The starting design is a 113-residue nanobody modelled against the methanogenic corrinoid protein MtbC1. It sits on a patch of helices and loops where acidic side chains lie among hydrophobic ones. All structures and binding effects described here are computed predictions rather than measurements.

Target sequence: MTKEKMLKEIAENLVEMEPENVVKLCNEALNLGILPEEIIDNGLIAGMDEVGKLYEEEEYFVPEVLICADALYAGLDVVKPHITTEDATKPIKVVIGVVQGDTHDIGKIL

Starting nanobody: DVQLVESGGGLVQPGGSLRLSCAASESISGIKSLAWYRQGPGEQRELVAVITSKGRTRYADSVKGRFTISRDNAKNMVYLLMSNLRPEDTAVYYCNRGSRLPWGQGTQVTVSS

Predicted starting complex, target first:
Amino acid sequence: MTKEKMLKEIAENLVEMEPENVVKLCNEALNLGILPEEIIDNGLIAGMDEVGKLYEEEEYFVPEVLICADALYAGLDVVKPHITTEDATKPIKVVIGVVQGDTHDIGKIL
Amino acid sequence: DVQLVESGGGLVQPGGSLRLSCAASESISGIKSLAWYRQGPGEQRELVAVITSKGRTRYADSVKGRFTISRDNAKNMVYLLMSNLRPEDTAVYYCNRGSRLPWGQGTQVTVSS
Repeated sequence: MTKEKMLKEIAENLVEMEPENVVKLCNEALNLGILPEEIIDNGLIAGMDEVGKLYEEEEYFVPEVLICADALYAGLDVVKPHITTEDATKPIKVVIGVVQGDTHDIGKIL
Repeated sequence: DVQLVESGGGLVQPGGSLRLSCAASESISGIKSLAWYRQGPGEQRELVAVITSKGRTRYADSVKGRFTISRDNAKNMVYLLMSNLRPEDTAVYYCNRGSRLPWGQGTQVTVSS
């Protein structure tokens, strides 16, 4: 599986609310030598960007976004230990501050 | 458009249990997300529980370990089993497809001694 296909599948599984598959694919990407930063930026964050579009288009709502965020965090837990200290200047976006029933606070999730 | 109708609310003493039902007018097997919300007196509506088409669930922290959401695709039903009820659980409870649909009438749950 190519790097681009692997990263696309990470993003797609995040969008589809599949945290276990995201974890599996993140581990496979690491085993293939894909950089942790690329997995985060081009897999996990790319997936959350698509979730943001679906939310703006009223295709997804807060319940879906929360489960997608669970998948993001699950993937981050796998990938973060592989980031070197030199890369600490590139902050990892952490989705925090989900307020139940608050549909306009999408920026905190991204 | 699927229609969702809530039922099963009532008056219950603290520590009691209720099962809420949400009847759908059409098949729910393809619906990615079904959810229960509640709105207490003077409060904003809040998400209580979510269940996905693959059976994944997510709960508000205030109800974890006490509430269980489930779905029966064959009967087109979503349930919320509420146990160890507290006065703070007093609210009108609503089910929705995510939060996509207009809100229904809901079902009143009152927890009072």

Numbering is sequential along each chain, not an antibody scheme. In CDR1, K32 forms a salt bridge with target E16 and touches M17, while S33 rests on target E64. In CDR2, V50 lies against target P63 and I67, and T52 against M17. Binder K54, R56 and R58 form salt bridges with target E18, E20 and D70, respectively; R56 also touches P19, and R58 lies along L66 and I67. In CDR3, R100 rests on target F61. Each variant mutates the nanobody and is compared with the parent sequence, the best design up to that point.

R56W is predicted to improve on the parent sequence. The CDR2 arginine gives up its salt bridge with target E20, and the tryptophan lies across P19, E20 and I67. Binder S33 also gains contact with target M17, and T52 with I67. Covering this partly hydrophobic surface appears to be worth more than the charge pair. W56 is carried forward.

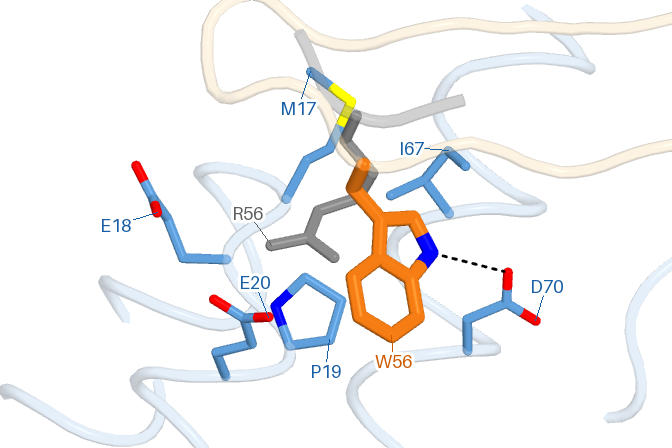
R56W beside target P19, E20 and I67, with the old side chain gray, the new one orange and target residues blue. Here and below, any dashes link polar atoms that lie close in one sampled model; some don't hold up in repeat predictions, and the text doesn't count them.

With K32R+R58K+L101F, predicted target engagement is greatly reduced. Binder K32 and R58 supply the salt bridges to target E16 and D70 in the parent, while L101 in CDR3 makes no consistent contact. The variant cannot be placed reliably on the target, so although it keeps both charges, there are no new contacts to interpret. It is dropped.

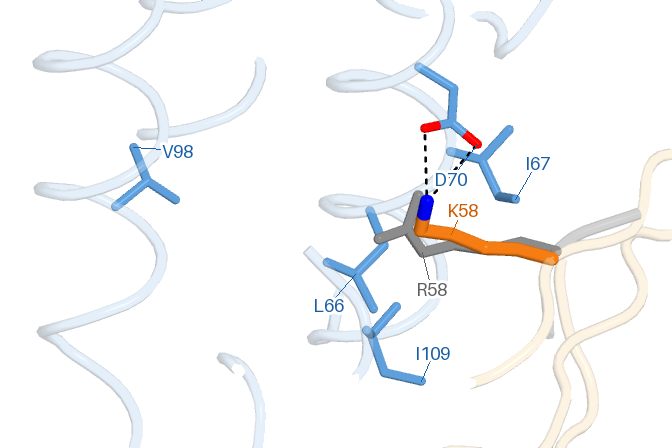
R58K near target L66, I67 and D70.

S33Y+T52W+S99I greatly weakens the predicted interaction. In the parent, S33 touches target M17 and hydrogen-bonds to E64, T52 meets M17 and I67, and S99 in CDR3 grazes F61. No dependable pose emerges for the variant. Two large rings may crowd places that suit small side chains, though no mutation is isolated. The parent stays.

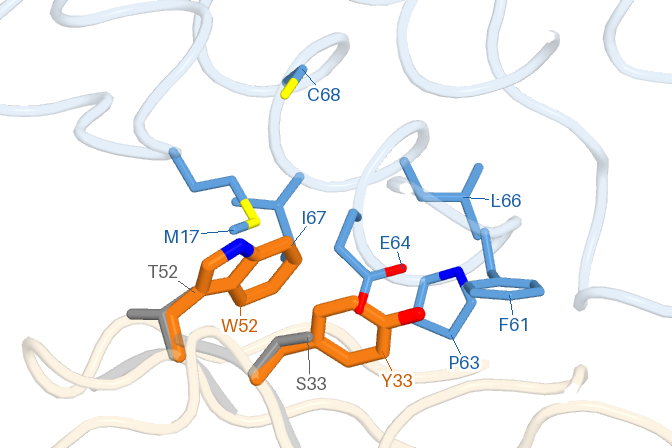
S33Y+T52W laid onto the earlier design's pose, near target M17, E64 and I67.

K32R alone is a predicted regression from the parent sequence. Arginine keeps both the salt bridge with target E16 and the contact with M17, so the contacts do not explain the loss. Even a mutation that conserves charge can carry a cost, and K32 is retained.

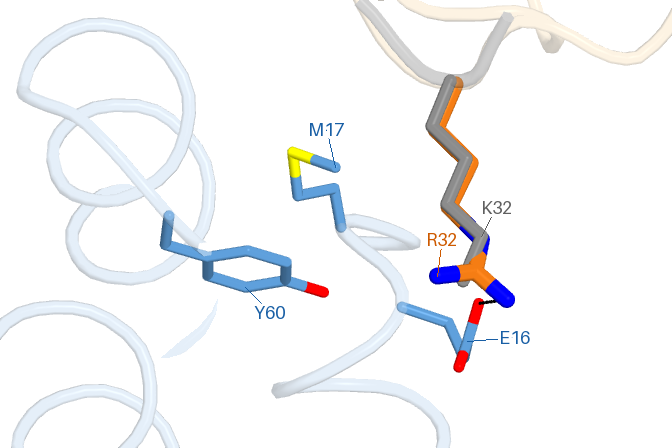
K32R beside target E16, M17 and Y60.

With W56Y+S99E, predicted engagement improves. Tyrosine keeps the contacts with target P19 and I67 and leaves E20 for D70, to which it hydrogen-bonds. In CDR3, E99 rests on target F61, which serine only brushed, while binder R100 loses a salt bridge it had made with target E59. A ring with a polar tip plausibly suits a hydrophobic patch bordered by an acid, but either mutation could account for the gain. Both enter the parent sequence.

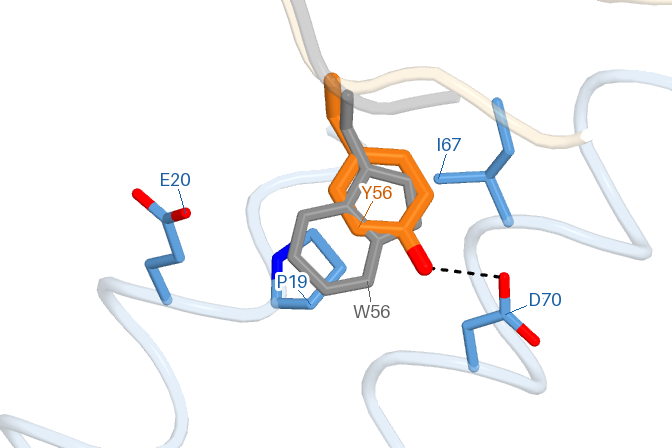
W56Y among target P19, E20, I67 and D70.

K32R+S33K sharply weakens the modelled interaction. These CDR1 positions normally provide the salt bridge to target E16 and the hydrogen bond to E64. Lysine might seem a natural partner for E64, yet the variant has no reliable pose. Since K32R alone was less damaging in an earlier parent, the long side chain at 33 may add to the harm. Neither is kept.

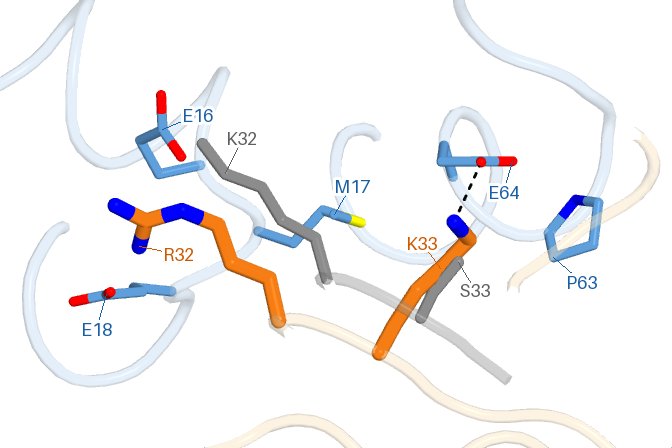
K32R+S33K near target E16, M17 and E64.

Y56N brings essentially no predicted change from the parent sequence. Asparagine still touches target P19 but gives up I67 and D70, hydrogen-bonding instead to E18 and the backbone of M17. Binder E99 also loses contact with target F61. The new polar bonds seem to offset the lost packing, suggesting that position 56 can work in more than one way. Y56 remains.

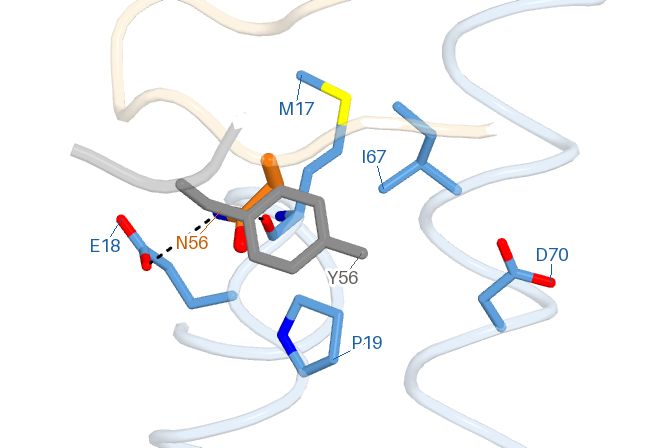
Y56N among target M17, E18, P19, I67 and D70.

With E99V, predicted engagement is reduced. Both side chains rest on target F61, and the contacts offer no explanation for the difference. An aromatic neighbor on the target does not guarantee that a more hydrophobic CDR3 residue helps. E99 stays.

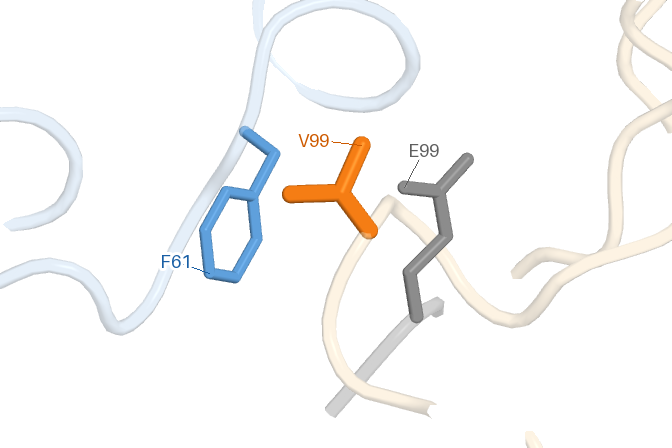
E99V beside target F61.

K32F+R58V greatly weakens predicted binding. The pair removes the positive charges that meet target E16 and D70, and the variant finds no trustworthy pose. Although the original residues also touch hydrophobic target side chains, K32 at M17 and R58 at L66 and I67, nonpolar replacements probably cannot make up for leaving both acids unpaired. The parent is unchanged.

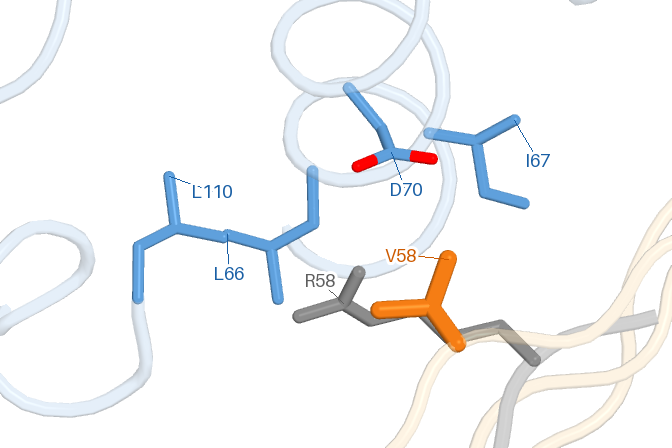
R58V near target L66, I67 and D70.

Y56W+R58Q+R100G is a large predicted regression. W56 touches target P19 and E20 but loses I67 and D70, and Q58 retains only I67, so neither position now bonds to D70. Glycine at 100 barely reaches target F61 and lacks the arginine's hydrogen bond to the backbone of E59. Losses in both CDR2 and CDR3 probably add up, and the variant is discarded.

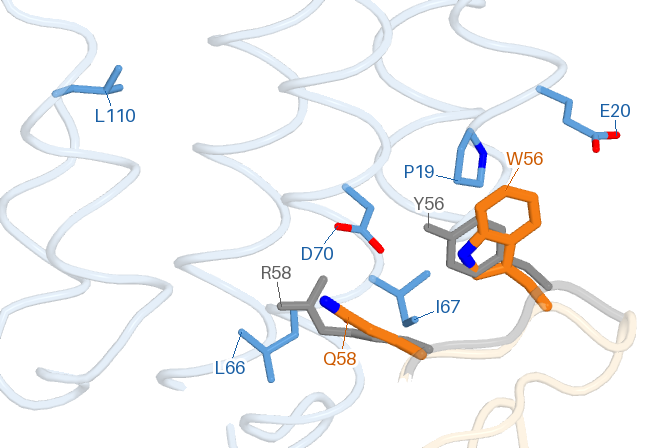
Y56W+R58Q near target P19, E20, L66, I67 and D70.

With Y56M+R58L, modelled engagement falls steeply. Methionine touches only target P19, while leucine keeps L66 and I67 but cannot form a salt bridge. The nanobody shifts, separating its T52 from target M17 and its E99 from F61. Again D70 loses both polar partners, a possible contributor to the decline. Neither mutation is kept.

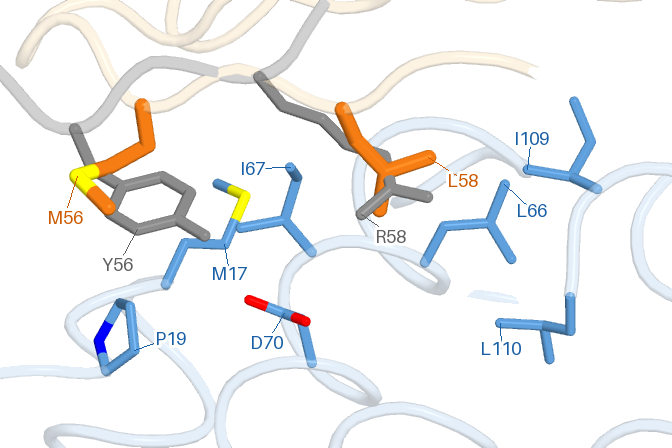
Y56M+R58L near target P19, L66, I67 and D70.

K32R+R58N leaves the predicted interaction about as strong as before. R32 keeps target E16 and M17 and adds a hydrogen bond to Y60. N58 touches target L66 and hydrogen-bonds to D70, while binder Y56 trades D70 for E20 and T52 loses M17. A neutral hydrogen-bonding residue can apparently serve D70 in this combination, and the earlier cost of K32R is absent or offset. The parent stands.

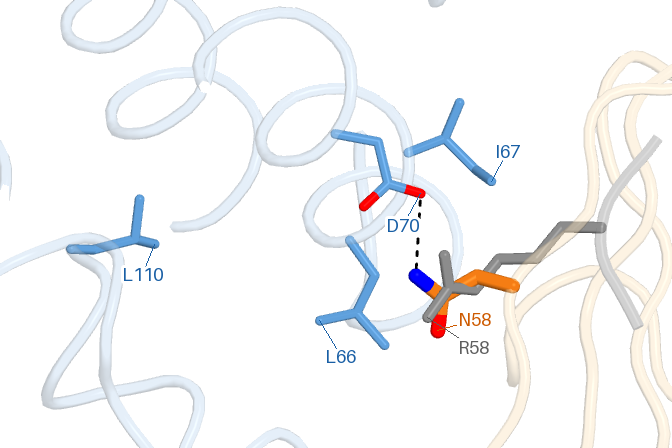
R58N beside target L66, I67 and D70.

S33D+K54L+E99R is a predicted step down from the parent sequence. Aspartate at 33 touches target M17 and E64, but replaces the serine's hydrogen bond with a negative charge close to E64. L54 touches target E18, as lysine does in this parent, and R99 still rests on F61; binder T52 loses M17. Charge repulsion is a plausible cause, though it is not tested alone. The variant is set aside.

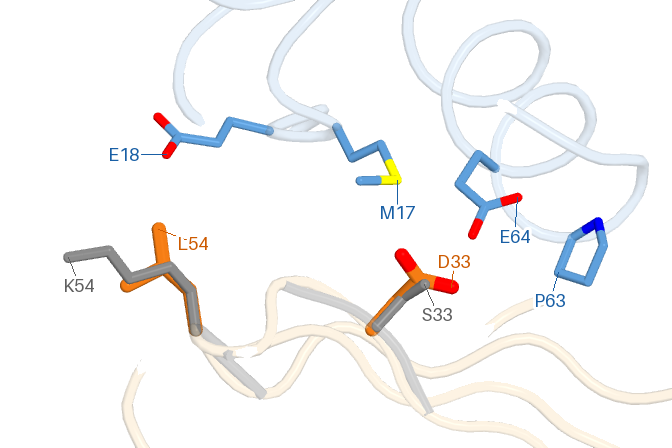
S33D+K54L near target M17, E18 and E64, with the old binder laid onto the new pose.

With K54S+R58K+R100Q, predicted engagement improves. Serine hydrogen-bonds to target E18, which the lysine merely touches in the parent. K58 keeps target L66 and the D70 salt bridge but leaves I67, and Q100 keeps F61 without the hydrogen bond to the E59 backbone. Two positive charges disappear, which suggests that well-placed polar groups matter more than overall charge on this acidic surface. No single mutation can be credited, and all three are carried forward.

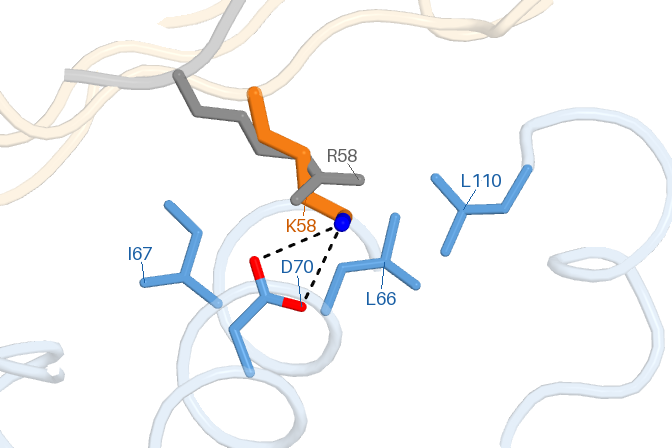
R58K alongside target L66, I67 and D70.

V50L+G98F+E99P greatly weakens the predicted interaction. L50 keeps target P63 and I67, and P99 keeps F61, while F98 only grazes F61 and P63 despite its size. The nanobody shifts and gains a few contacts, including binder R97 with target F61, but loses the K32 salt bridge to E16, the S33 contact with M17 and the A35 contact with P63. Added bulk or a stiffer CDR3 may displace CDR1. The parent is retained.

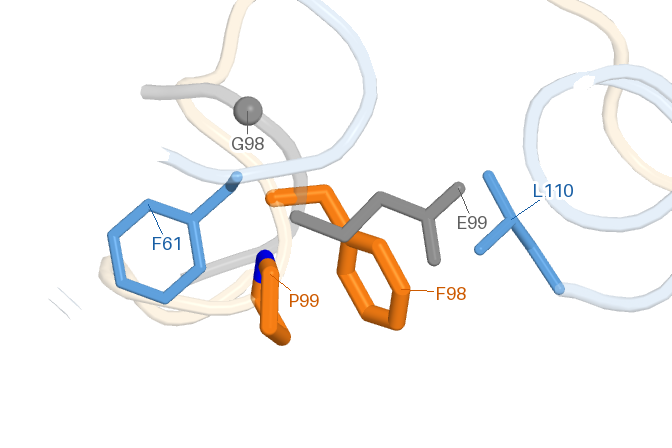
G98F+E99P near target F61, with the old binder laid onto the new pose.

A35L is a large predicted regression. Both alanine and leucine at this CDR1 position touch target P63, while binder S33 loses M17 and K58 gains I67. These modest changes hardly explain so large a drop, but the space against P63 may be too tight for leucine. A35 stays.

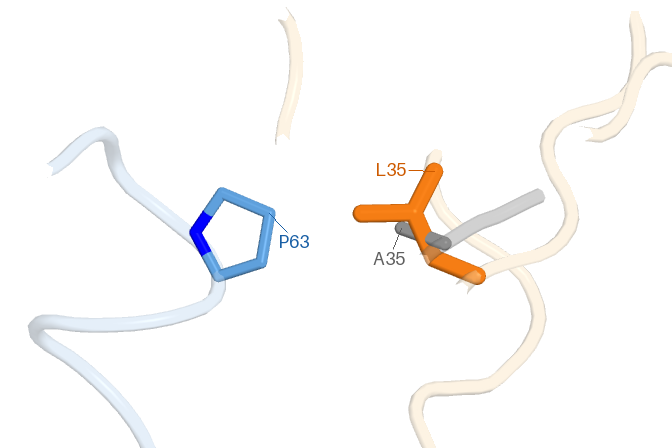
A35L against target P63.

With K32N, predicted engagement is greatly reduced. The shorter, neutral side chain loses the salt bridge with target E16 and touches E64 instead. Binder A35 also loses target P63, while K58 gains I67. This single mutation suggests that the charge pair with E16 helps hold CDR1 in place, and K32 is kept.

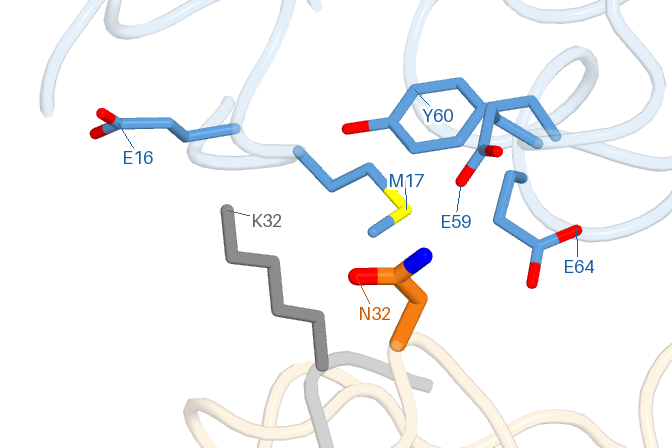
K32N among target E16, M17 and E64.

Y56M+R97Q severely weakens the modelled interaction. Methionine keeps target P19 but loses I67 and the hydrogen bond to D70. In CDR3, Q97 brushes target F61, P63 and E64, where arginine has no steady contact. The pose shifts, with binder S33 leaving target M17, T52 leaving I67 and K58 gaining it. Both variants containing M56 shift and fare poorly, which casts suspicion on methionine without isolating it. The variant is dropped.

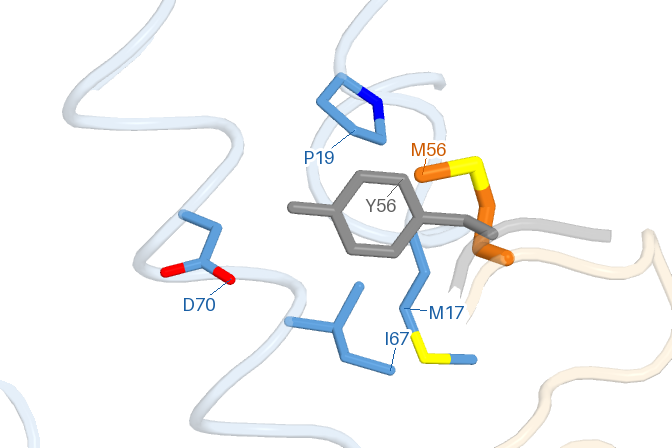
Y56M near target P19, I67 and D70.

The best design overall is the parent sequence established by K54S+R58K+R100Q. It differs from the start by K54S+R56Y+R58K+S99E+R100Q, has a confidently modelled interface and is predicted to bind far better.

Final nanobody: DVQLVESGGGLVQPGGSLRLSCAASESISGIKSLAWYRQGPGEQRELVAVITSSGYTKYADSVKGRFTISRDNAKNMVYLLMSNLRPEDTAVYYCNRGEQLPWGQGTQVTVSS

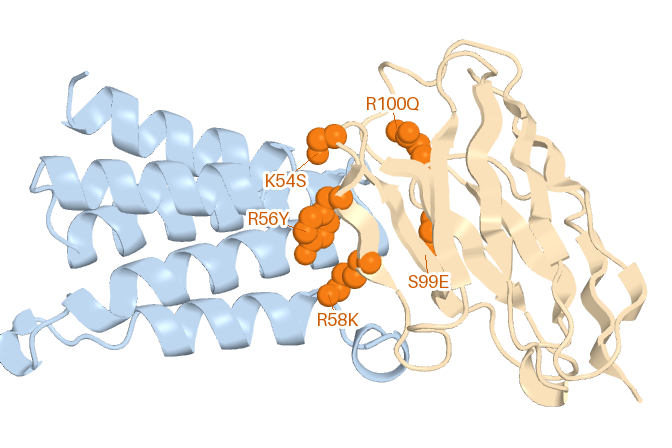
The final complex, with the target pale blue, the binder pale orange and side chains that differ from the start shown as orange spheres.

The predictions favor a binder that covers the target's hydrophobic residues with closely fitting side chains and gives the surrounding acids specific partners. Binder A35, V50 and framework L47 meet target P63, with L47 also reaching I109. Binder V50 and T52 cover target I67, and S33 and T52 meet M17. Small side chains are favored at 33, 35, 50 and 52, although only A35L tests this alone. In CDR3, the polar E99 and Q100 rest on target F61, and valine at 99 does worse.

Among the acids, target E16 is best served by lysine at binder position 32, while E64 and E18 take hydrogen bonds from serines at 33 and 54. Target D70 pairs with lysine at 58 and with tyrosine at 56, whose ring also covers P19 and I67. Asparagine is tolerated at 56, and at 58 alongside R32, where it makes hydrogen bonds of its own. The predictions argue against removing the positive charge at 32, leaving target D70 without a polar partner, placing an acid next to target E64, or adding bulk against target P63.